# Mutating a helical minibinder against a sponge ankyrin repeat protein

A proline sits in a loop between two helices of the target, next to a surface rich in leucine and alanine. The target is serine/threonine-protein phosphatase 6 regulatory ankyrin repeat subunit A from Geodia barretti, possibly a single domain of it, and the binder has 64 residues in two helices. All structures and binding effects here are computed, not measured.

Target sequence: MQLLVSRGGATNLADNMGRTPLMMAAYFGHTNVIDLLMSRLSLPVEKLDLCHVDQQDNTALHLACLQSHEDCAMAILEKCSDEVIQMANSDQKTPLHISSKTGLVRVVQELVQRGADLNARDCDDNYPALCCAPNLHVAECLDSILQAMLGQKGIAL

Starting binder: SRPERLRELLREFEEVNRKQMATAREYAENGKGEEDLREYERKNREYVAQIYDIRKQLVETILQ

Each variant is built on and compared with the reference, the best design up to that point.

## M21→Q

Binder M21, in helix 1, has no stable contact with the target. M21→Q vs. the reference is a predicted tie. Glutamine also finds no steady partner, which probably explains the indifference. The starting design remains the reference.

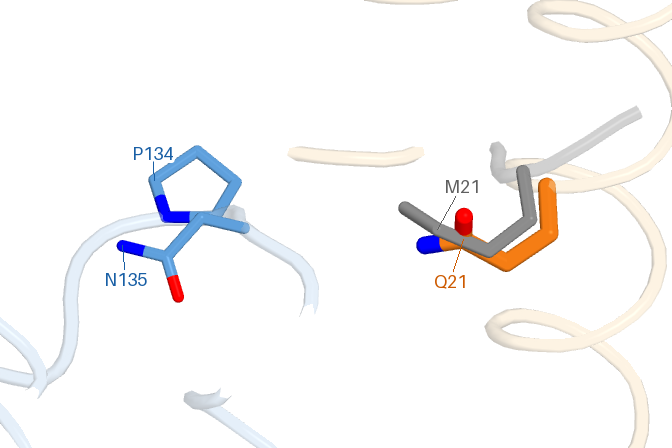
M21→Q near target P134 and N135, with the old side chain gray, the new one orange and target residues blue. In every panel, a dashed line is a polar contact in that particular model; a bond that most other predictions lack is treated as absent in the text.

## V48→S

Binder V48, in helix 2, rests against the target's loop proline, P134. The computed effect of V48→S on binding is neutral. Serine loses the proline, while binder Y52 gains contact with target L130, perhaps in compensation. V48 stays.

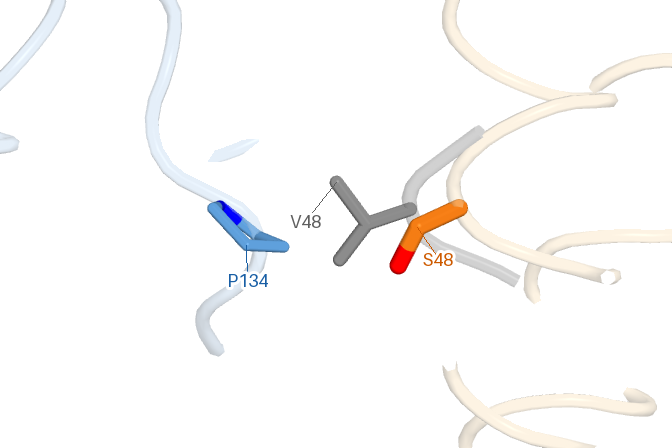
V48→S beside target P134.

## Q20→W and L63→F

Binder Q20, in helix 1, grazes target P134, and L63, at the end of helix 2, lies against target Y127 and M149. Predicted target engagement falls with this pair. The variant has no reliable bound model, so added aromatic bulk at either site is only a possible cause. Neither mutation is kept.

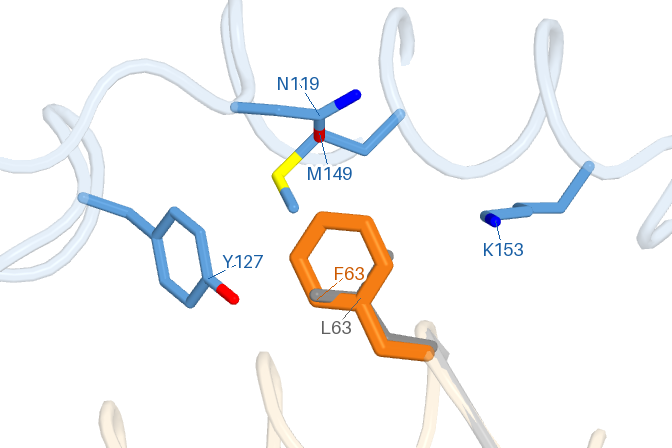
L63→F with target N119, Y127, M149 and K153.

## M21→Q and Y52→T

Binder M21 has no steady partner, while Y52, in helix 2, hydrogen-bonds to target N126. Following these mutations, the modelled complex shows improved binding.

Q21 now brushes target L136, and T52 brushes P134. Binder R55 gains a hydrogen bond to the target's L130 backbone, and binder L58 meets target L146. Removing the large tyrosine may let helix 2 settle differently. M21→Q alone is neutral, so the gain seems to need Y52→T, by itself or in combination. Both enter the reference.

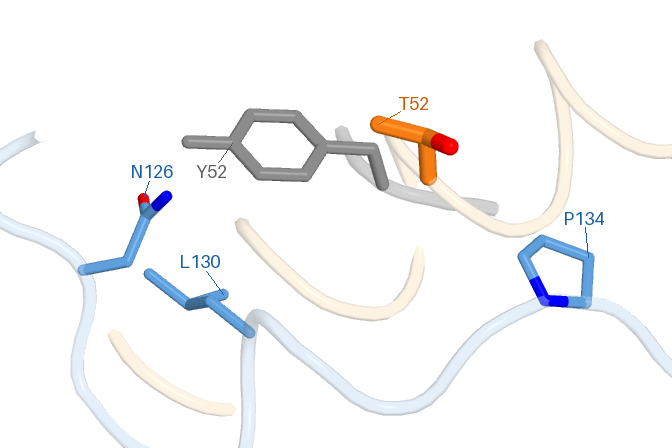
Y52→T with target N126, L130 and P134.

## R55→I

Binder R55, in helix 2, hydrogen-bonds to the backbone of target L130 and C132 and leans on both residues and L142. In this binder, R55→I is predicted to boost binding greatly.

Isoleucine nestles among target A129, L130, A133 and L142. Binder I51 also reaches A133, although L58 leaves target L146. This patch is nonpolar, and covering it with a compact hydrocarbon side chain probably avoids the cost of stripping water from a charged arginine, a cost its hydrogen bonds may not repay. I55 joins the reference.

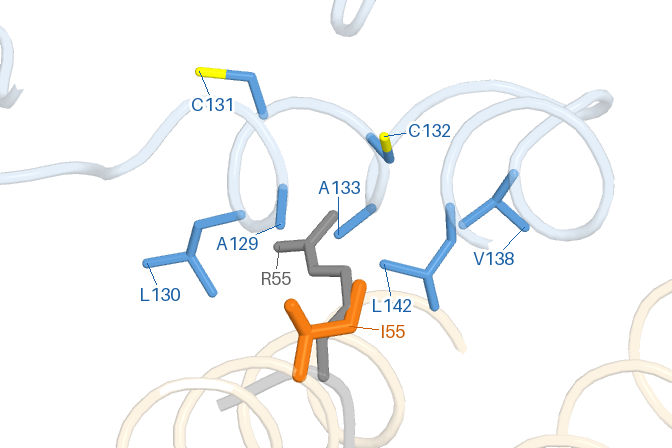
R55→I among target A129, L130, C131, C132, A133, V138 and L142.

## L63→Q

Binder L63 contacts target Y127 and M149. L63→Q and the reference come out about level in predicted binding. Glutamine gives up those contacts and hydrogen-bonds to target N119, apparently an even trade. L63 stays.

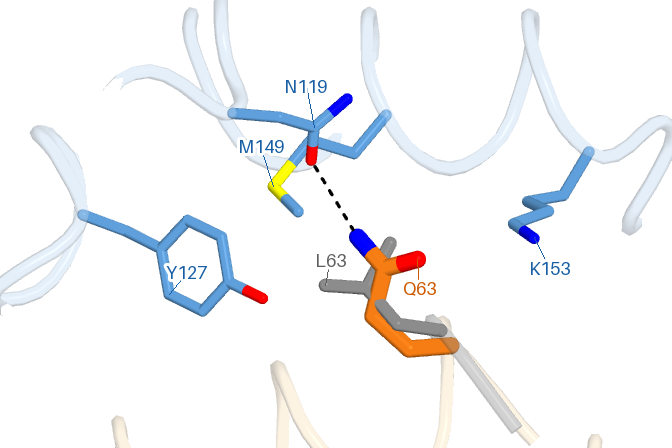
L63→Q with target N119, Y127, M149 and K153.

## I55→R and K56→I

Binder I55 covers target A129, L130, A133 and L142, and its neighbor K56 lies along L130. The computed effect of the pair is strongly detrimental. No dependable complex emerges. Restoring arginine undoes a large gain and plausibly contributes, but the share of K56→I is unknown. The reference stands.

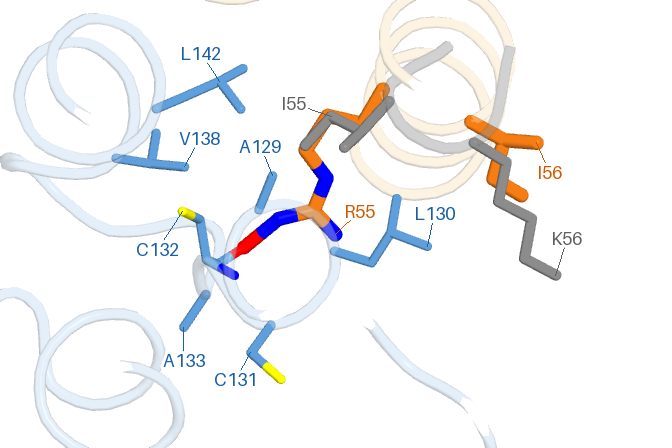
I55→R and K56→I with target A129, L130, C131, C132, A133, V138 and L142.

## I55→L

Binder I55 again starts against target A129, L130, A133 and L142. With leucine, predicted engagement is lower than in the reference. L55 keeps the other partners but loses A129. The two side chains are isomers, so shape seems to matter as well as hydrophobicity: isoleucine branches closer to the backbone and may fill this spot better. I55 stays.

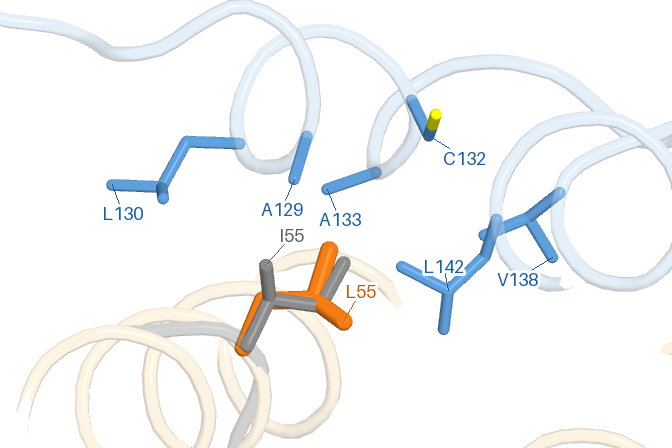
I55→L with target A129, L130, C132, A133, V138 and L142.

## N17→M and V48→W

Binder N17, in helix 1, skims target V138 and A139, while V48 sits on P134. Following these mutations, the modelled complex shows severely impaired binding.

M17 contacts target V138, and W48 spreads over A133, P134 and V138. However, binder I51 and I55 both lose A133, and Q21 loses a hydrogen bond that it makes to the target's L136 backbone in the current reference. The larger side chains may prop the surfaces apart, though neither is tested alone. Both are dropped.

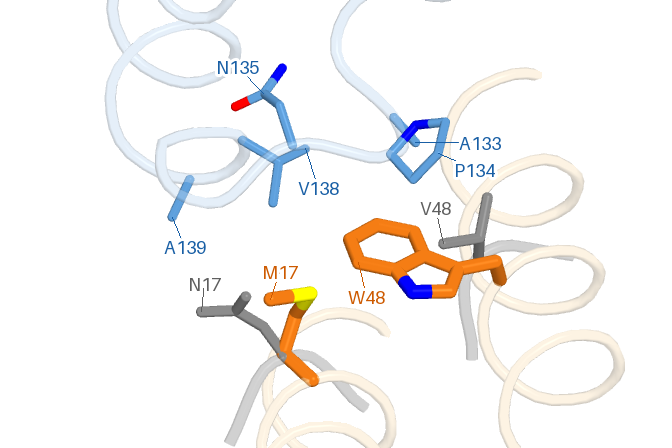
V48→W and N17→M with target A133, P134, N135, V138 and A139.

## L10→M

Binder L10, in helix 1, only lightly touches target L146 and L157. In this binder, L10→M is not expected to alter binding appreciably. Methionine keeps a faint contact with L146, so one marginal nonpolar contact seems to replace another. L10 stays.

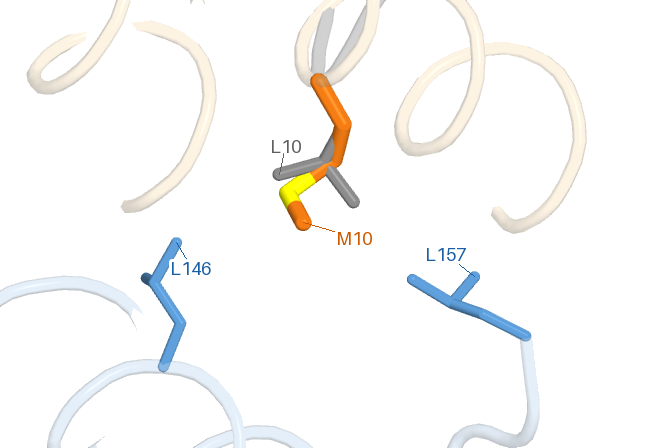
L10→M near target L146 and L157.

## F13→K and I62→T

Binder F13, in helix 1, covers target V138, A139 and L142, and I62, in helix 2, meets M149, L150 and K153. Against this variant, the predicted advantage goes to the reference by a wide margin.

The binder shifts on the target. K13 keeps V138 and hydrogen-bonds to the N135 backbone, while T62 touches L150 and I155. Binder L10 gains target V138 and A139, and N17 gains L136, but R2 and L6 lose I155 and Q21 loses its hydrogen bond. Making two nonpolar contact residues polar probably unsettles the original fit. Neither mutation is kept.

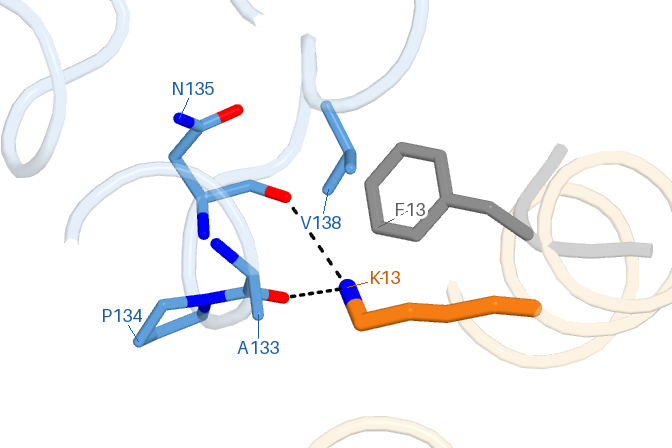
F13→K with target A133, P134, N135 and V138, with the old binder laid onto the new pose.

## P3→V and N17→I

Binder P3, at the start of helix 1, brushes target A156 and L157, and N17 brushes V138 and A139. The computed effect on binding is strongly unfavorable.

V3 sits against L157, I17 only skims V138, and binder Q21 loses its bond to the target's L136 backbone. These small changes do not readily explain so large a drop. Both variants that replace N17 lose that bond, but each carries a second mutation. The reference stands.

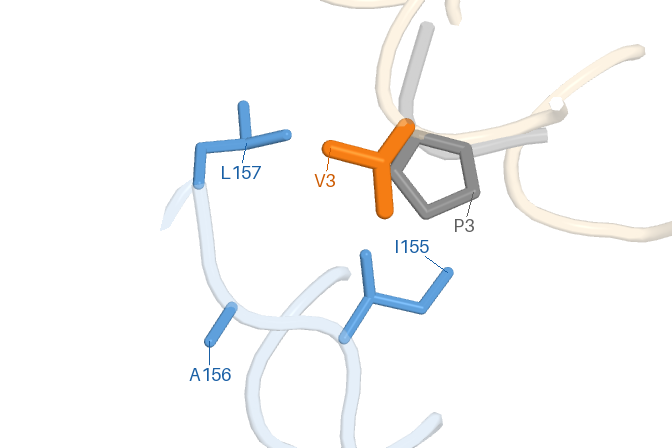
P3→V beside target I155, A156 and L157.

## V48→I and I62→T

Binder V48 contacts target P134, and I62 contacts M149, L150 and K153. Predicted engagement is sharply reduced, and no trustworthy bound model remains to inspect. I62→T appears in two heavy losses, which suggests a need for a sizable nonpolar side chain there, but it is never isolated. Both mutations are dropped.

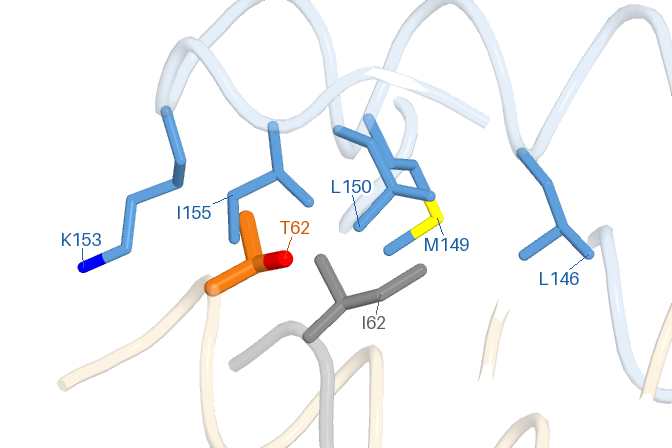
I62→T with target L146, M149, L150, K153 and I155.

## R2→K and L63→I

Binder R2, at the start of helix 1, lies against target I155, and L63 against Y127 and M149. Following these mutations, the complex is predicted to bind far more weakly. Both are chemically conservative, yet the binder has no reliable placement, so there are no contacts to explain the loss. The reference stands.

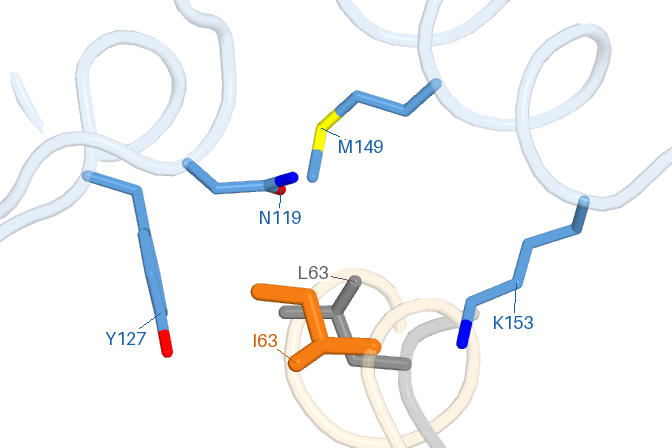
L63→I with target N119, Y127, M149 and K153.

## Q20→R and D53→E

In the current reference, binder Q20 grazes target V138, and D53, in helix 2, has no steady partner. In this binder, the pair boosts predicted binding.

R20 hydrogen-bonds to the backbone of target A133, P134 and N135 and lies against L136. Arginine's long side chain ends in several hydrogen-bond donors, which suit exposed carbonyls where a helix gives way to a loop. E53 still has no stable target contact, though glutamate generally favors helices more than aspartate does. The new bonds are a plausible reason for the gain, but the two contributions are not separated. Both mutations enter the reference.

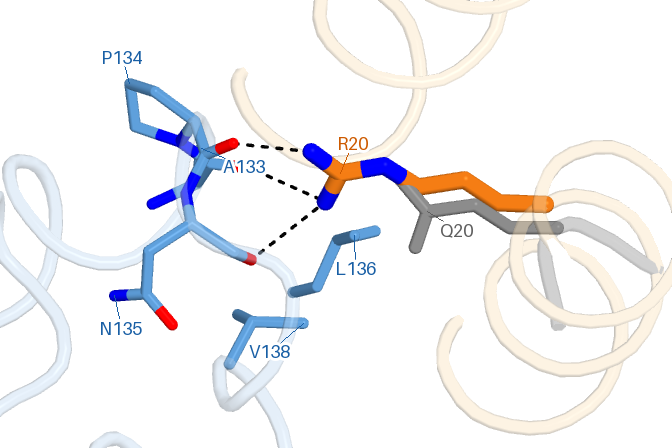
Q20→R with target A133, P134, N135, L136 and V138.

## K56→S

Binder K56 lies along target L130. K56→S vs. the reference is a computed tie. Serine scarcely reaches L130, suggesting that the lysine contact adds little. K56 stays.

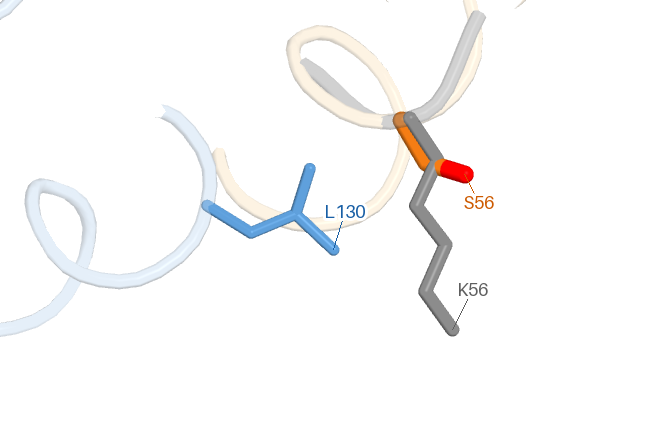
K56→S beside target L130.

## The resulting design

The best design carries Q20→R, M21→Q, Y52→T, D53→E and R55→I. It is predicted to bind far better than the starting binder, with a confidently modelled interface.

Final binder: SRPERLRELLREFEEVNRKRQATAREYAENGKGEEDLREYERKNREYVAQITEIIKQLVETILQ

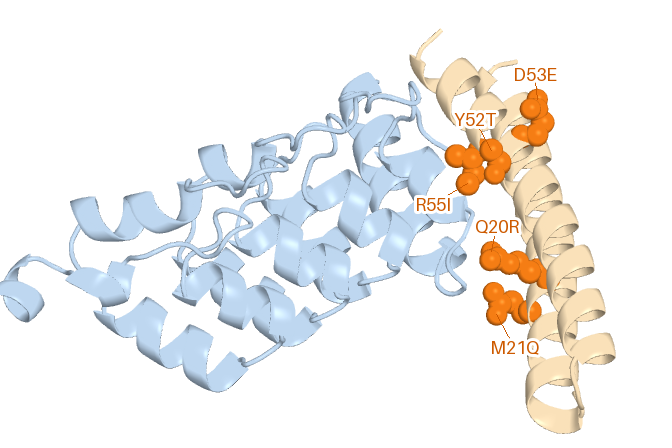
The whole final complex, with the target pale blue, the binder pale orange and side chains that differ from the start as orange spheres.

## What the target wants

The predictions favor nonpolar side chains over the target's helices and hydrogen-bond donors at its proline loop. The clearest preference is at binder position 55, where isoleucine suits target A129, L130, A133 and L142 better than leucine and far better than arginine. Binder F13 covers target V138, A139 and L142, and I62 covers M149, L150 and K153. Both appear best kept large and nonpolar, although that evidence comes from paired mutations.

At the loop, the favored design uses binder R20 and Q21 to bond with the target backbone from A133 to L136, with the small T52 in place of tyrosine. Binder V48 and I51 rest on target A133, while R2 and L6 meet target I155 and V59 meets Y127.

The models tolerate serine at binder position 48 or 56, methionine at 10 and glutamine at 63. They disfavor the tested pairs that put tryptophan at 20 or 48, a nonpolar residue at 17, or phenylalanine or isoleucine at 63. Added bulk is best avoided where it may displace neighboring contacts, and even conservative swaps need checking.